Editing a nanobody against a translation elongation factor-like protein

The starting design was a 117-residue nanobody, modelled against the strands and adjoining loops of its target, a translation elongation factor-like protein.

Target sequence: MSEEIIGVVKTYFSKVGVAALEVTHGKISLGNTLKIKGHTTHFEMTVGSMQKDKQAILEAEIGDVIGIKVPERVRENDTVIKVTP

Starting nanobody: EVQLVESGGGLVQPGGSLRLSCAASGGTFSNLILGWFRQAPGKEREFVAAILPSNGKTAYADSVKGRFTISADNSKNTAYLQMNSLKPEDTAVYYCAKIGASFFDDWGQGTLVTVSS

Predicted complex (target, then binder):
Amino acid sequence: MSEEIIGVVKTYFSKVGVAALEVTHGKISLGNTLKIKGHTTHFEMTVGSMQKDKQAILEAEIGDVIGIKVPERVRENDTVIKVTP
Amino acid sequence: EVQLVESGGGLVQPGGSLRLSCAASGGTFSNLILGWFRQAPGKEREFVAAILPSNGKTAYADSVKGRFTISADNSKNTAYLQMNSLKPEDTAVYYCAKIGASFFDDWGQGTLVTVSS
């Protein structure tokens, strides 16, 4: 397995359980495994859906700000890590 | 309001192949991201593969890359999941769903795939 920092959490929408995150390196696709880590945050997830500009997308690239459904609360500036088997 | 019907499940030996179908009706197929999800007994539902039929772009869970292929036939409003090199851990109920803005839209009823050794 390898781990690559690919982004950062920008905000969290608690009513819908959605994190907005910015891709700062690499790419994120549906089906990727992410770790989200911060002072109060530590979990893994599989990306099952992504949005950009309120439209569902399959892949996000450097510079995109996207929404993803997350299983737990995240905080601004939490690190987003892509885990590759 | 798009309705989805899965088919093609069954019993297969390890190393075998199976093709699942997801037929859409009642709405526009090509502008939806269609996804396959699966749920094994006692486990949470997990993402398998997705396709955007309008341009054919696909995505796969790491656990199935190289073994599963998702495709679409827009003339039949149908997406397909070709499953090769099947393993016992692929045993699950497979669901087709549209992946939309609400993150949890229209699930089908599921089709059982059993890989038995």

Numbering runs sequentially along each chain and follows no antibody scheme. In the binder's CDR3, Phe103 lay across target Val18, Ser49, Gln51, Ile68 and Lys69, Ile99 rested on target Ser49, and the Ala101 backbone hydrogen-bonded to target Gln51. Ile33 of CDR1 met the target's Ala56–Leu58 loop, while Lys57 of CDR2 leaned on target Leu58 and formed a salt bridge with target Glu59. From the framework, Phe47 covered target Leu30, Gly31 and Gly48, Ala59 met the same leucine, and Asp62 reached target Pro85.

All structures and binding outcomes here were computed, and none was measured.

Design 1. What Ala50Asn with Phe103Ala produced was weaker predicted binding. The complex could not be placed reliably. Removing the ring that covered the target's strands around Val18 and Ile68 was a plausible cause, but a polar asparagine near target Leu30 and Leu58 may also have hurt. The starting design remained the baseline.

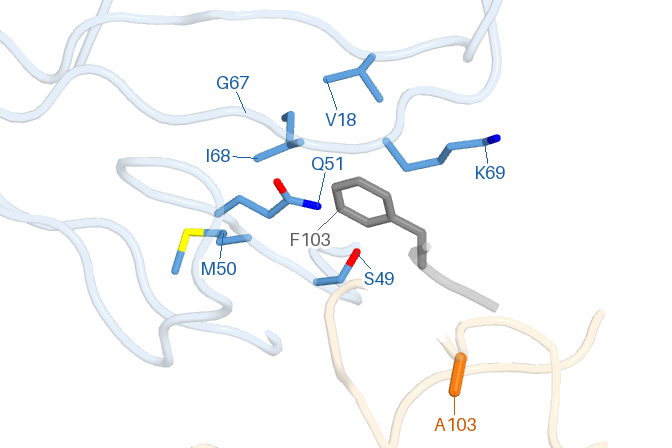
Phe103Ala laid onto the earlier pose, with the old side chain gray, the new one orange, and target residues including Val18, Gln51 and Ile68 blue. The close-ups each come from a single predicted structure, whose polar contacts are dashed; the discussion ignores those that don't recur across predictions.

Design 2. What Leu52Arg with Phe103Trp did to predicted binding was improve it. Leu52 had only grazed target Leu58, whereas arginine hydrogen-bonded to the backbone of target Ala56. The larger tryptophan ring kept the phenylalanine's contacts and added target Gly67. Binder Ile99 also gained target Leu30, and the binder's Gly100 backbone bonded to target Gln51. Either edit could have been responsible, and both entered the baseline.

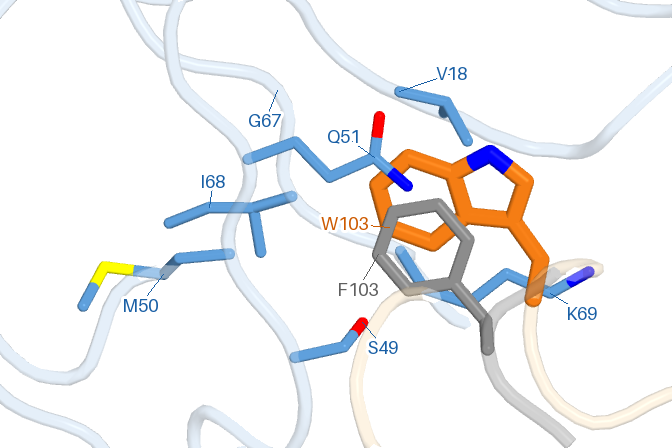
Phe103Trp among target Val18, Ser49, Gln51, Gly67, Ile68 and Lys69.

Design 3. The way I read the prediction, Arg52Tyr was a loss for binding. No dependable pose emerged, but I suspect that a rigid aromatic could not reproduce the flexible arginine's reach to the backbone of target Ala56. Arginine stayed.

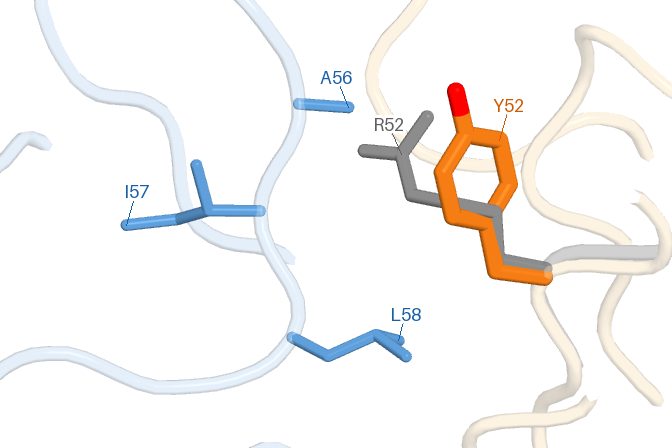
Arg52Tyr beside target Ala56, Ile57 and Leu58.

Design 4. My expectation from the model was that Asp105Ser strengthened binding. The aspartate in CDR3 had only brushed target Lys69, and serine made no lasting contact, so the interface did not explain the gain. Ser105 was carried forward.

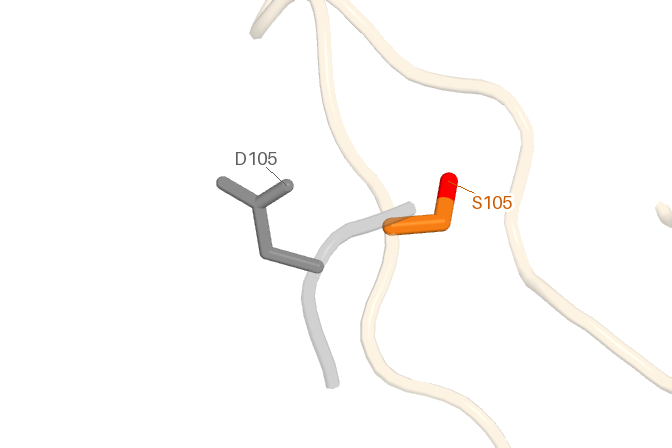
Asp105Ser, with the old binder laid onto the new pose and no target residue close enough to draw.

Design 5. As for Ile99Tyr, this binder was predicted to hold the target more loosely. Isoleucine had rested on target Leu30 and Ser49. Tyrosine kept the serine but left the leucine for target Met50, Gln51 and Ala56, hydrogen-bonding to the methionine's backbone. In this setting, the broader contact may not have repaid the lost hydrophobic packing. The edit was dropped.

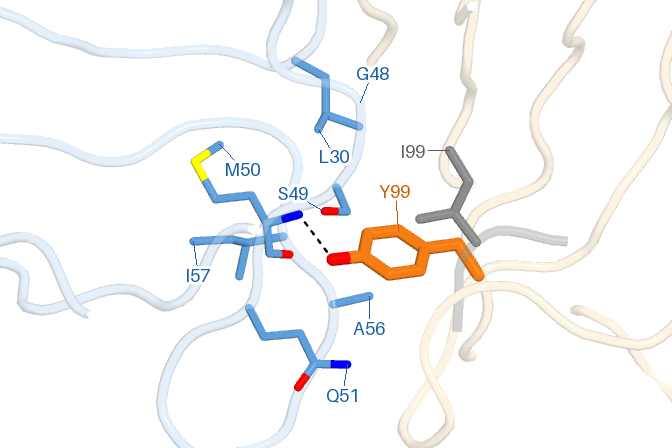
Ile99Tyr with target Leu30, Ser49, Met50, Gln51 and Ala56.

Design 6. What Gly100Ile produced was much weaker predicted binding. The glycine's backbone hydrogen bond to target Gln51 disappeared, and isoleucine merely skimmed target Ala56. A branched side chain probably restricted a CDR3 conformation that glycine adopted easily. The baseline kept its glycine.

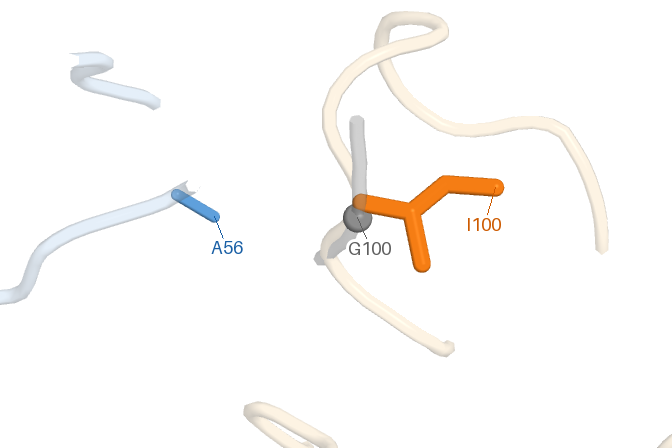
Gly100Ile next to target Ala56.

Design 7. What Ala50Gly, Arg52Leu and Ile99Val together did to computed binding was reduce it. Leucine gave up the hydrogen bond to target Ala56, glycine retained only a glancing contact with target Leu58, and valine still met target Leu30 and Ser49. Binder Asp62 gained a hydrogen bond to target Thr33. Given design 3, I suspect the loss of arginine, though it was not isolated here. None of these edits was kept.

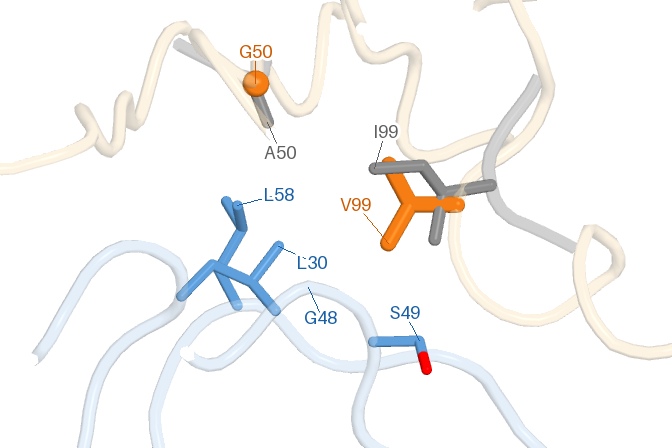
Ile99Val and Ala50Gly with target Leu30, Gly48, Ser49 and Leu58.

Design 8. As I see it, Ile33Leu was a non-event for predicted binding. Leucine covered target Ala56, Ile57 and Leu58, as its isomer had. The salt bridge from binder Lys57 to target Glu59 disappeared, which suggested that it contributed little. The baseline was unchanged.

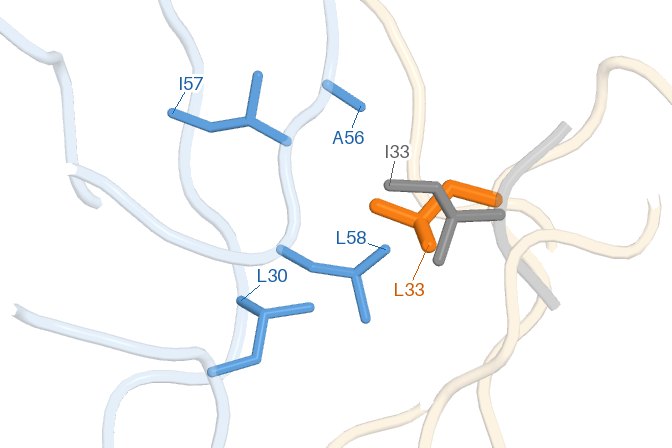
Ile33Leu with target Leu30, Ala56, Ile57 and Leu58.

Design 9. My reading of the calculation was that Ala50Asn, Gly100Asp and Ala101Ile greatly weakened binding. Gly100 had bonded to target Gln51, with Ala101 lightly touching it and Ala50 near target Leu30 and Leu58. The variant gave no trustworthy pose. Added charge and bulk may have disrupted CDR3, though the asparagine could share the blame. All were discarded.

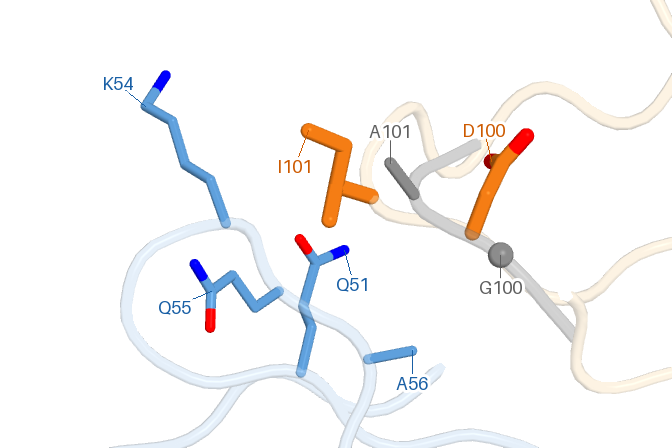
Gly100Asp and Ala101Ile near target Gln51, Lys54, Gln55 and Ala56.

Design 10. With Ala50Pro, Thr58Ser and Gly100Ile, the nanobody was predicted to bind far more loosely. Ala50 and Thr58 had made only marginal contacts around target Leu58, and the new arrangement was too uncertain to interpret. Gly100Ile had already been very costly alone, and proline may also have strained the backbone at the start of CDR2. The baseline stood.

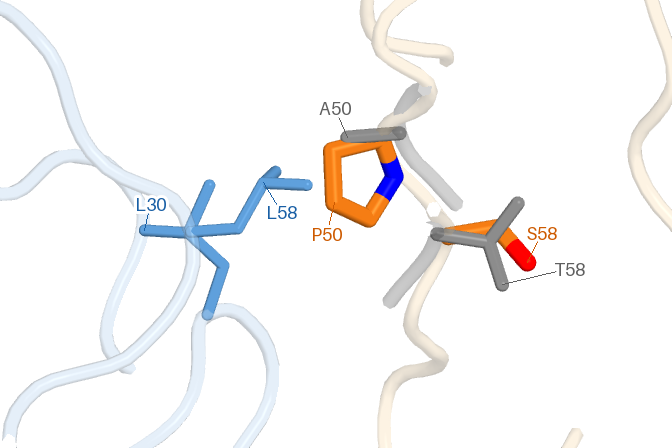
Ala50Pro and Thr58Ser near target Leu30 and Leu58.

Design 11. What Ile99Pro produced was essentially unaltered binding in the model. Proline traded target Leu30 and Ser49 for Ala56, and binder Gly100 lost its bond to target Gln51. Perhaps in compensation, binder Ser102 settled against target Lys54 and Gln55, and binder Trp103 reached target Met50. The glycine's hydrogen bond thus seemed replaceable, and its loss alone was unlikely to explain design 6. Proline was not adopted.

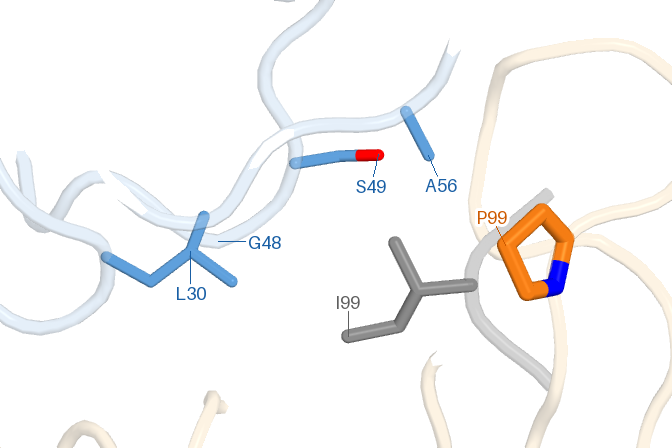
Ile99Pro with target Leu30, Gly48, Ser49 and Ala56.

Design 12. What Ile33Leu, Ile99Tyr and Ser102Asn did to predicted binding was improve it. Leucine kept the contacts with the target's Ala56–Leu58 loop, and neither residue at binder position 102 engaged steadily. Tyrosine lay against target Ser49 and Ala56 and bonded to the backbone of target Gly48, where design 5 had used Met50. Binder Asp62 also bonded to target Thr33. Since leucine alone had been neutral and tyrosine alone harmful, I infer that the edits cooperated, perhaps with leucine letting the ring seat differently. All three joined the baseline.

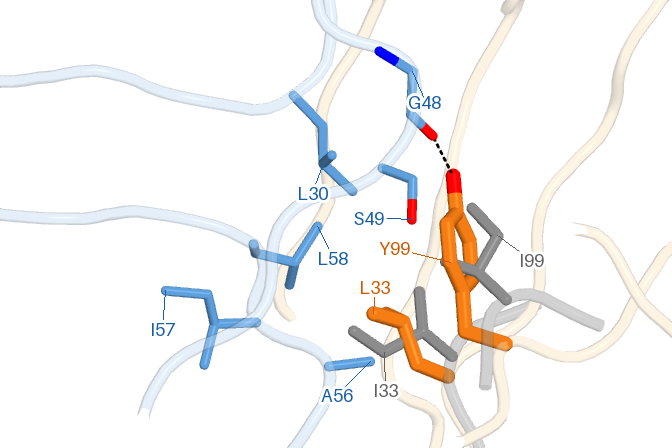
Ile99Tyr and Ile33Leu with target Leu30, Gly48, Ser49 and Ala56 through Leu58.

Design 13. To my eye, Ala50Ser with Tyr99Gly was a large loss for modelled binding. Serine, like alanine, hardly reached target Leu30 and Leu58. Glycine surrendered the tyrosine's packing and its bond to target Gly48. Binder Gly100 switched its hydrogen bond from target Gln51 to the backbone of target Ala56, and binder Phe104 met target Leu30. Removing the ring probably let CDR3 rearrange, although the serine's share was unknown. Neither edit was retained.

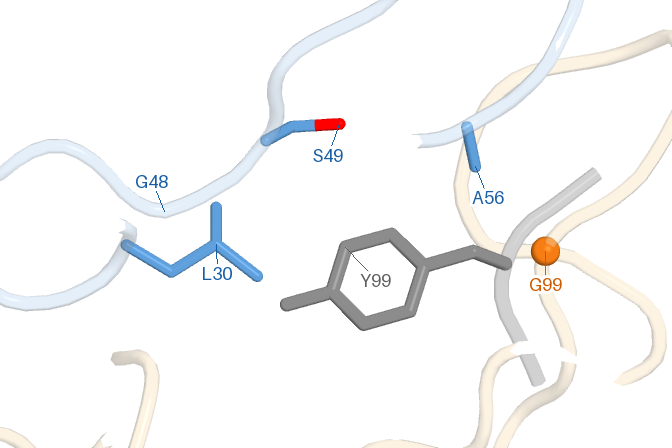
Tyr99Gly with target Leu30, Gly48, Ser49 and Ala56.

Design 14. My guess, going by the prediction, was that Tyr99His weakened binding. Histidine kept target Ser49 and Ala56 and added Gln51, but its hydrogen bond went to the backbone of target Met50 in place of Gly48. This echoed design 5 and suggested that a ring here was better directed toward target Gly48. Tyrosine stayed.

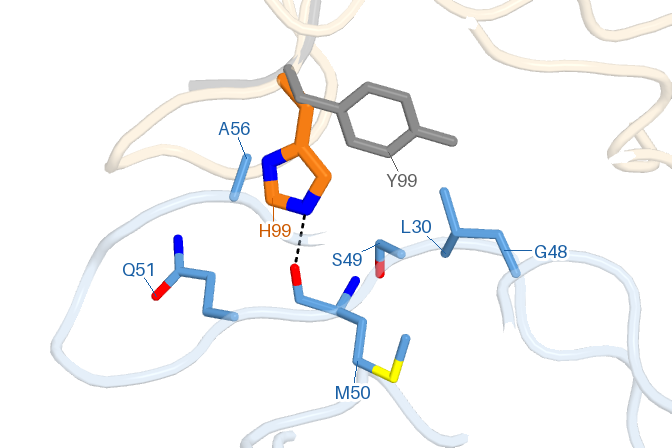
Tyr99His with target Gly48, Ser49, Met50, Gln51 and Ala56.

Design 15. As for Ala101Ser, the variant was predicted to bind much like the baseline. The alanine's backbone had bonded to target Gln51, whereas serine only brushed target Gln51 and Lys54. Again, a bond to this glutamine appeared dispensable. Alanine was retained.

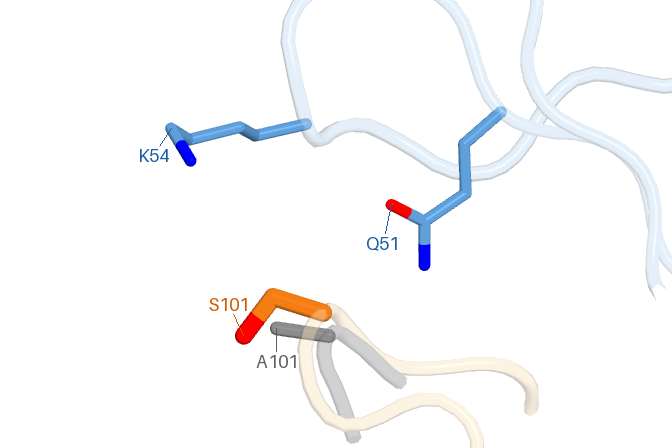
Ala101Ser beside target Gln51 and Lys54.

Design 16. What Phe104Gln produced was tighter predicted binding. Phenylalanine had lain against target Ser49 and Lys69, while glutamine made no persistent contact. The neighbouring binder Trp103, however, now reached target Val16. Removing one ring may have let the other settle more fully onto its patch. Gln104 entered the baseline.

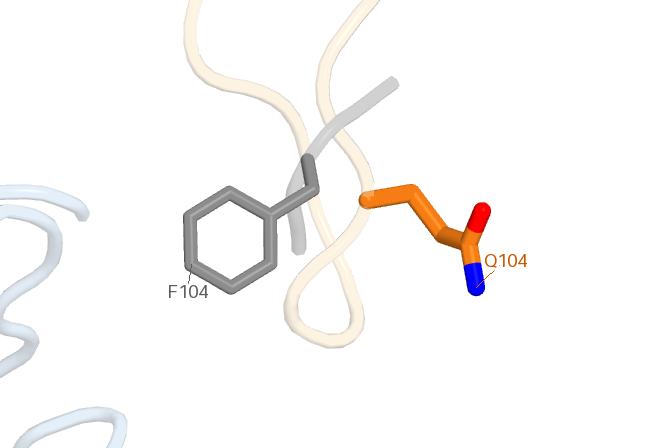
Phe104Gln, with the old binder laid onto the new pose and no target residue near enough to show.

Design 17. What Leu32Met did to computed binding was improve it. Neither side chain engaged the target steadily, so the contacts offered no explanation, and an effect on the shape of CDR1 is only conjecture. Met32 was carried forward.

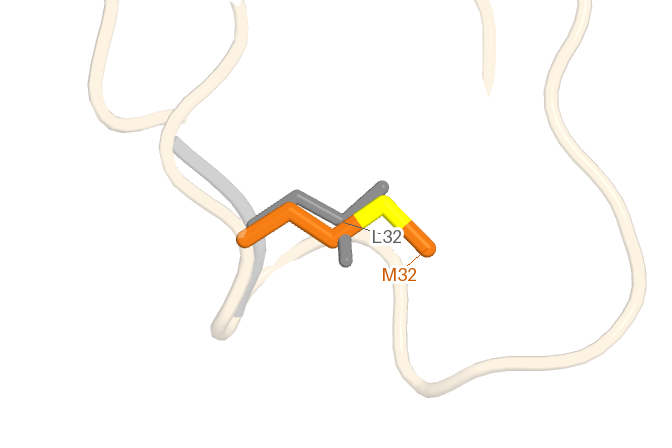
Leu32Met, with no target residue within drawing distance.

Design 18. The way I see it, Ala59Leu was a large loss for predicted binding. The alanine's methyl group had sat against target Leu30, and with leucine no reliable pose was found. There was probably no room for a larger group, even a hydrophobic one. Alanine stayed.

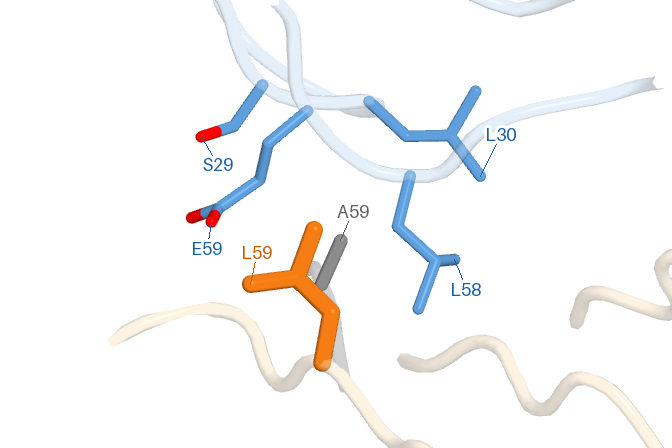
Ala59Leu with target Ser29, Leu30, Leu58 and Glu59.

Design 19. My expectation from the model was that Leu33Ile greatly weakened binding. Isoleucine still covered target Ala56, Ile57 and Leu58, but binder Tyr99 lost target Ala56 and binder Trp103 lost target Val16. The isomers had been interchangeable in design 8, before the tyrosine and later edits arrived. I infer that isoleucine, which branches closer to the backbone, interfered with the seating of the remodelled CDR3. Leucine was kept.

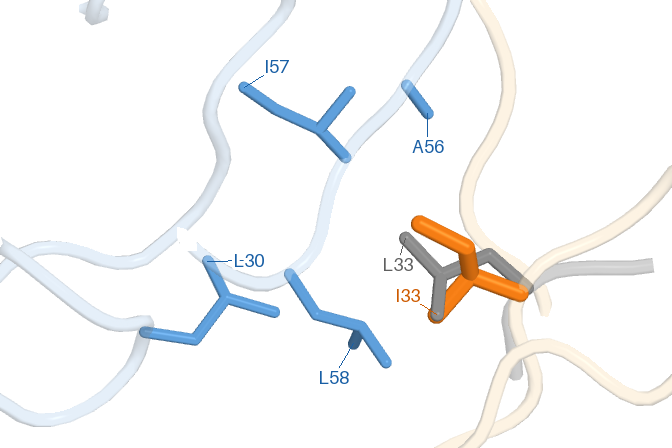
Leu33Ile with target Leu30, Ala56, Ile57 and Leu58.

The best overall was design 17, which had a confidently modelled interface and was predicted to bind far better than the start. It carried Leu32Met, Ile33Leu, Leu52Arg, Ile99Tyr, Ser102Asn, Phe103Trp, Phe104Gln and Asp105Ser.

Final nanobody: EVQLVESGGGLVQPGGSLRLSCAASGGTFSNMLLGWFRQAPGKEREFVAAIRPSNGKTAYADSVKGRFTISADNSKNTAYLQMNSLKPEDTAVYYCAKYGANWQSDWGQGTLVTVSS

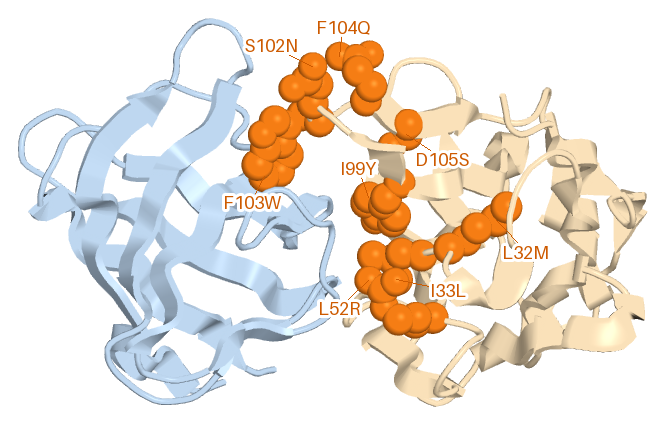
The final complex, with the target pale blue, the binder pale orange, and side chains that differ from the start shown as orange spheres.

Against this target, the predictions favored aromatic packing on the strands together with side-chain hydrogen bonds to the target's backbone. At binder position 103, a broad tryptophan ring spanned target Val16, Val18, Ser49–Gln51 and Gly67–Lys69. At binder 52, arginine reached the backbone of target Ala56. At binder 99, tyrosine bonded to target Gly48 and covered target Leu30, Ser49 and Ala56, but it was favored only alongside binder Leu33, so those residues are best considered as a pair. Framework Phe47 and Ala59 completed the surface around target Leu30, and binder Asp62 met target Thr33 and Pro85.

The predictions also favored glutamine at binder 104, serine at 105 and methionine at 32, although none held a steady contact. They argued against bulk in place of binder Ala59 or Gly100, tyrosine at 52, histidine at 99, and isoleucine at 33 once Tyr99 was present. Every design that changed binder Ala50 fared worse, but always in company with other edits, so alanine there remained simply the cautious choice.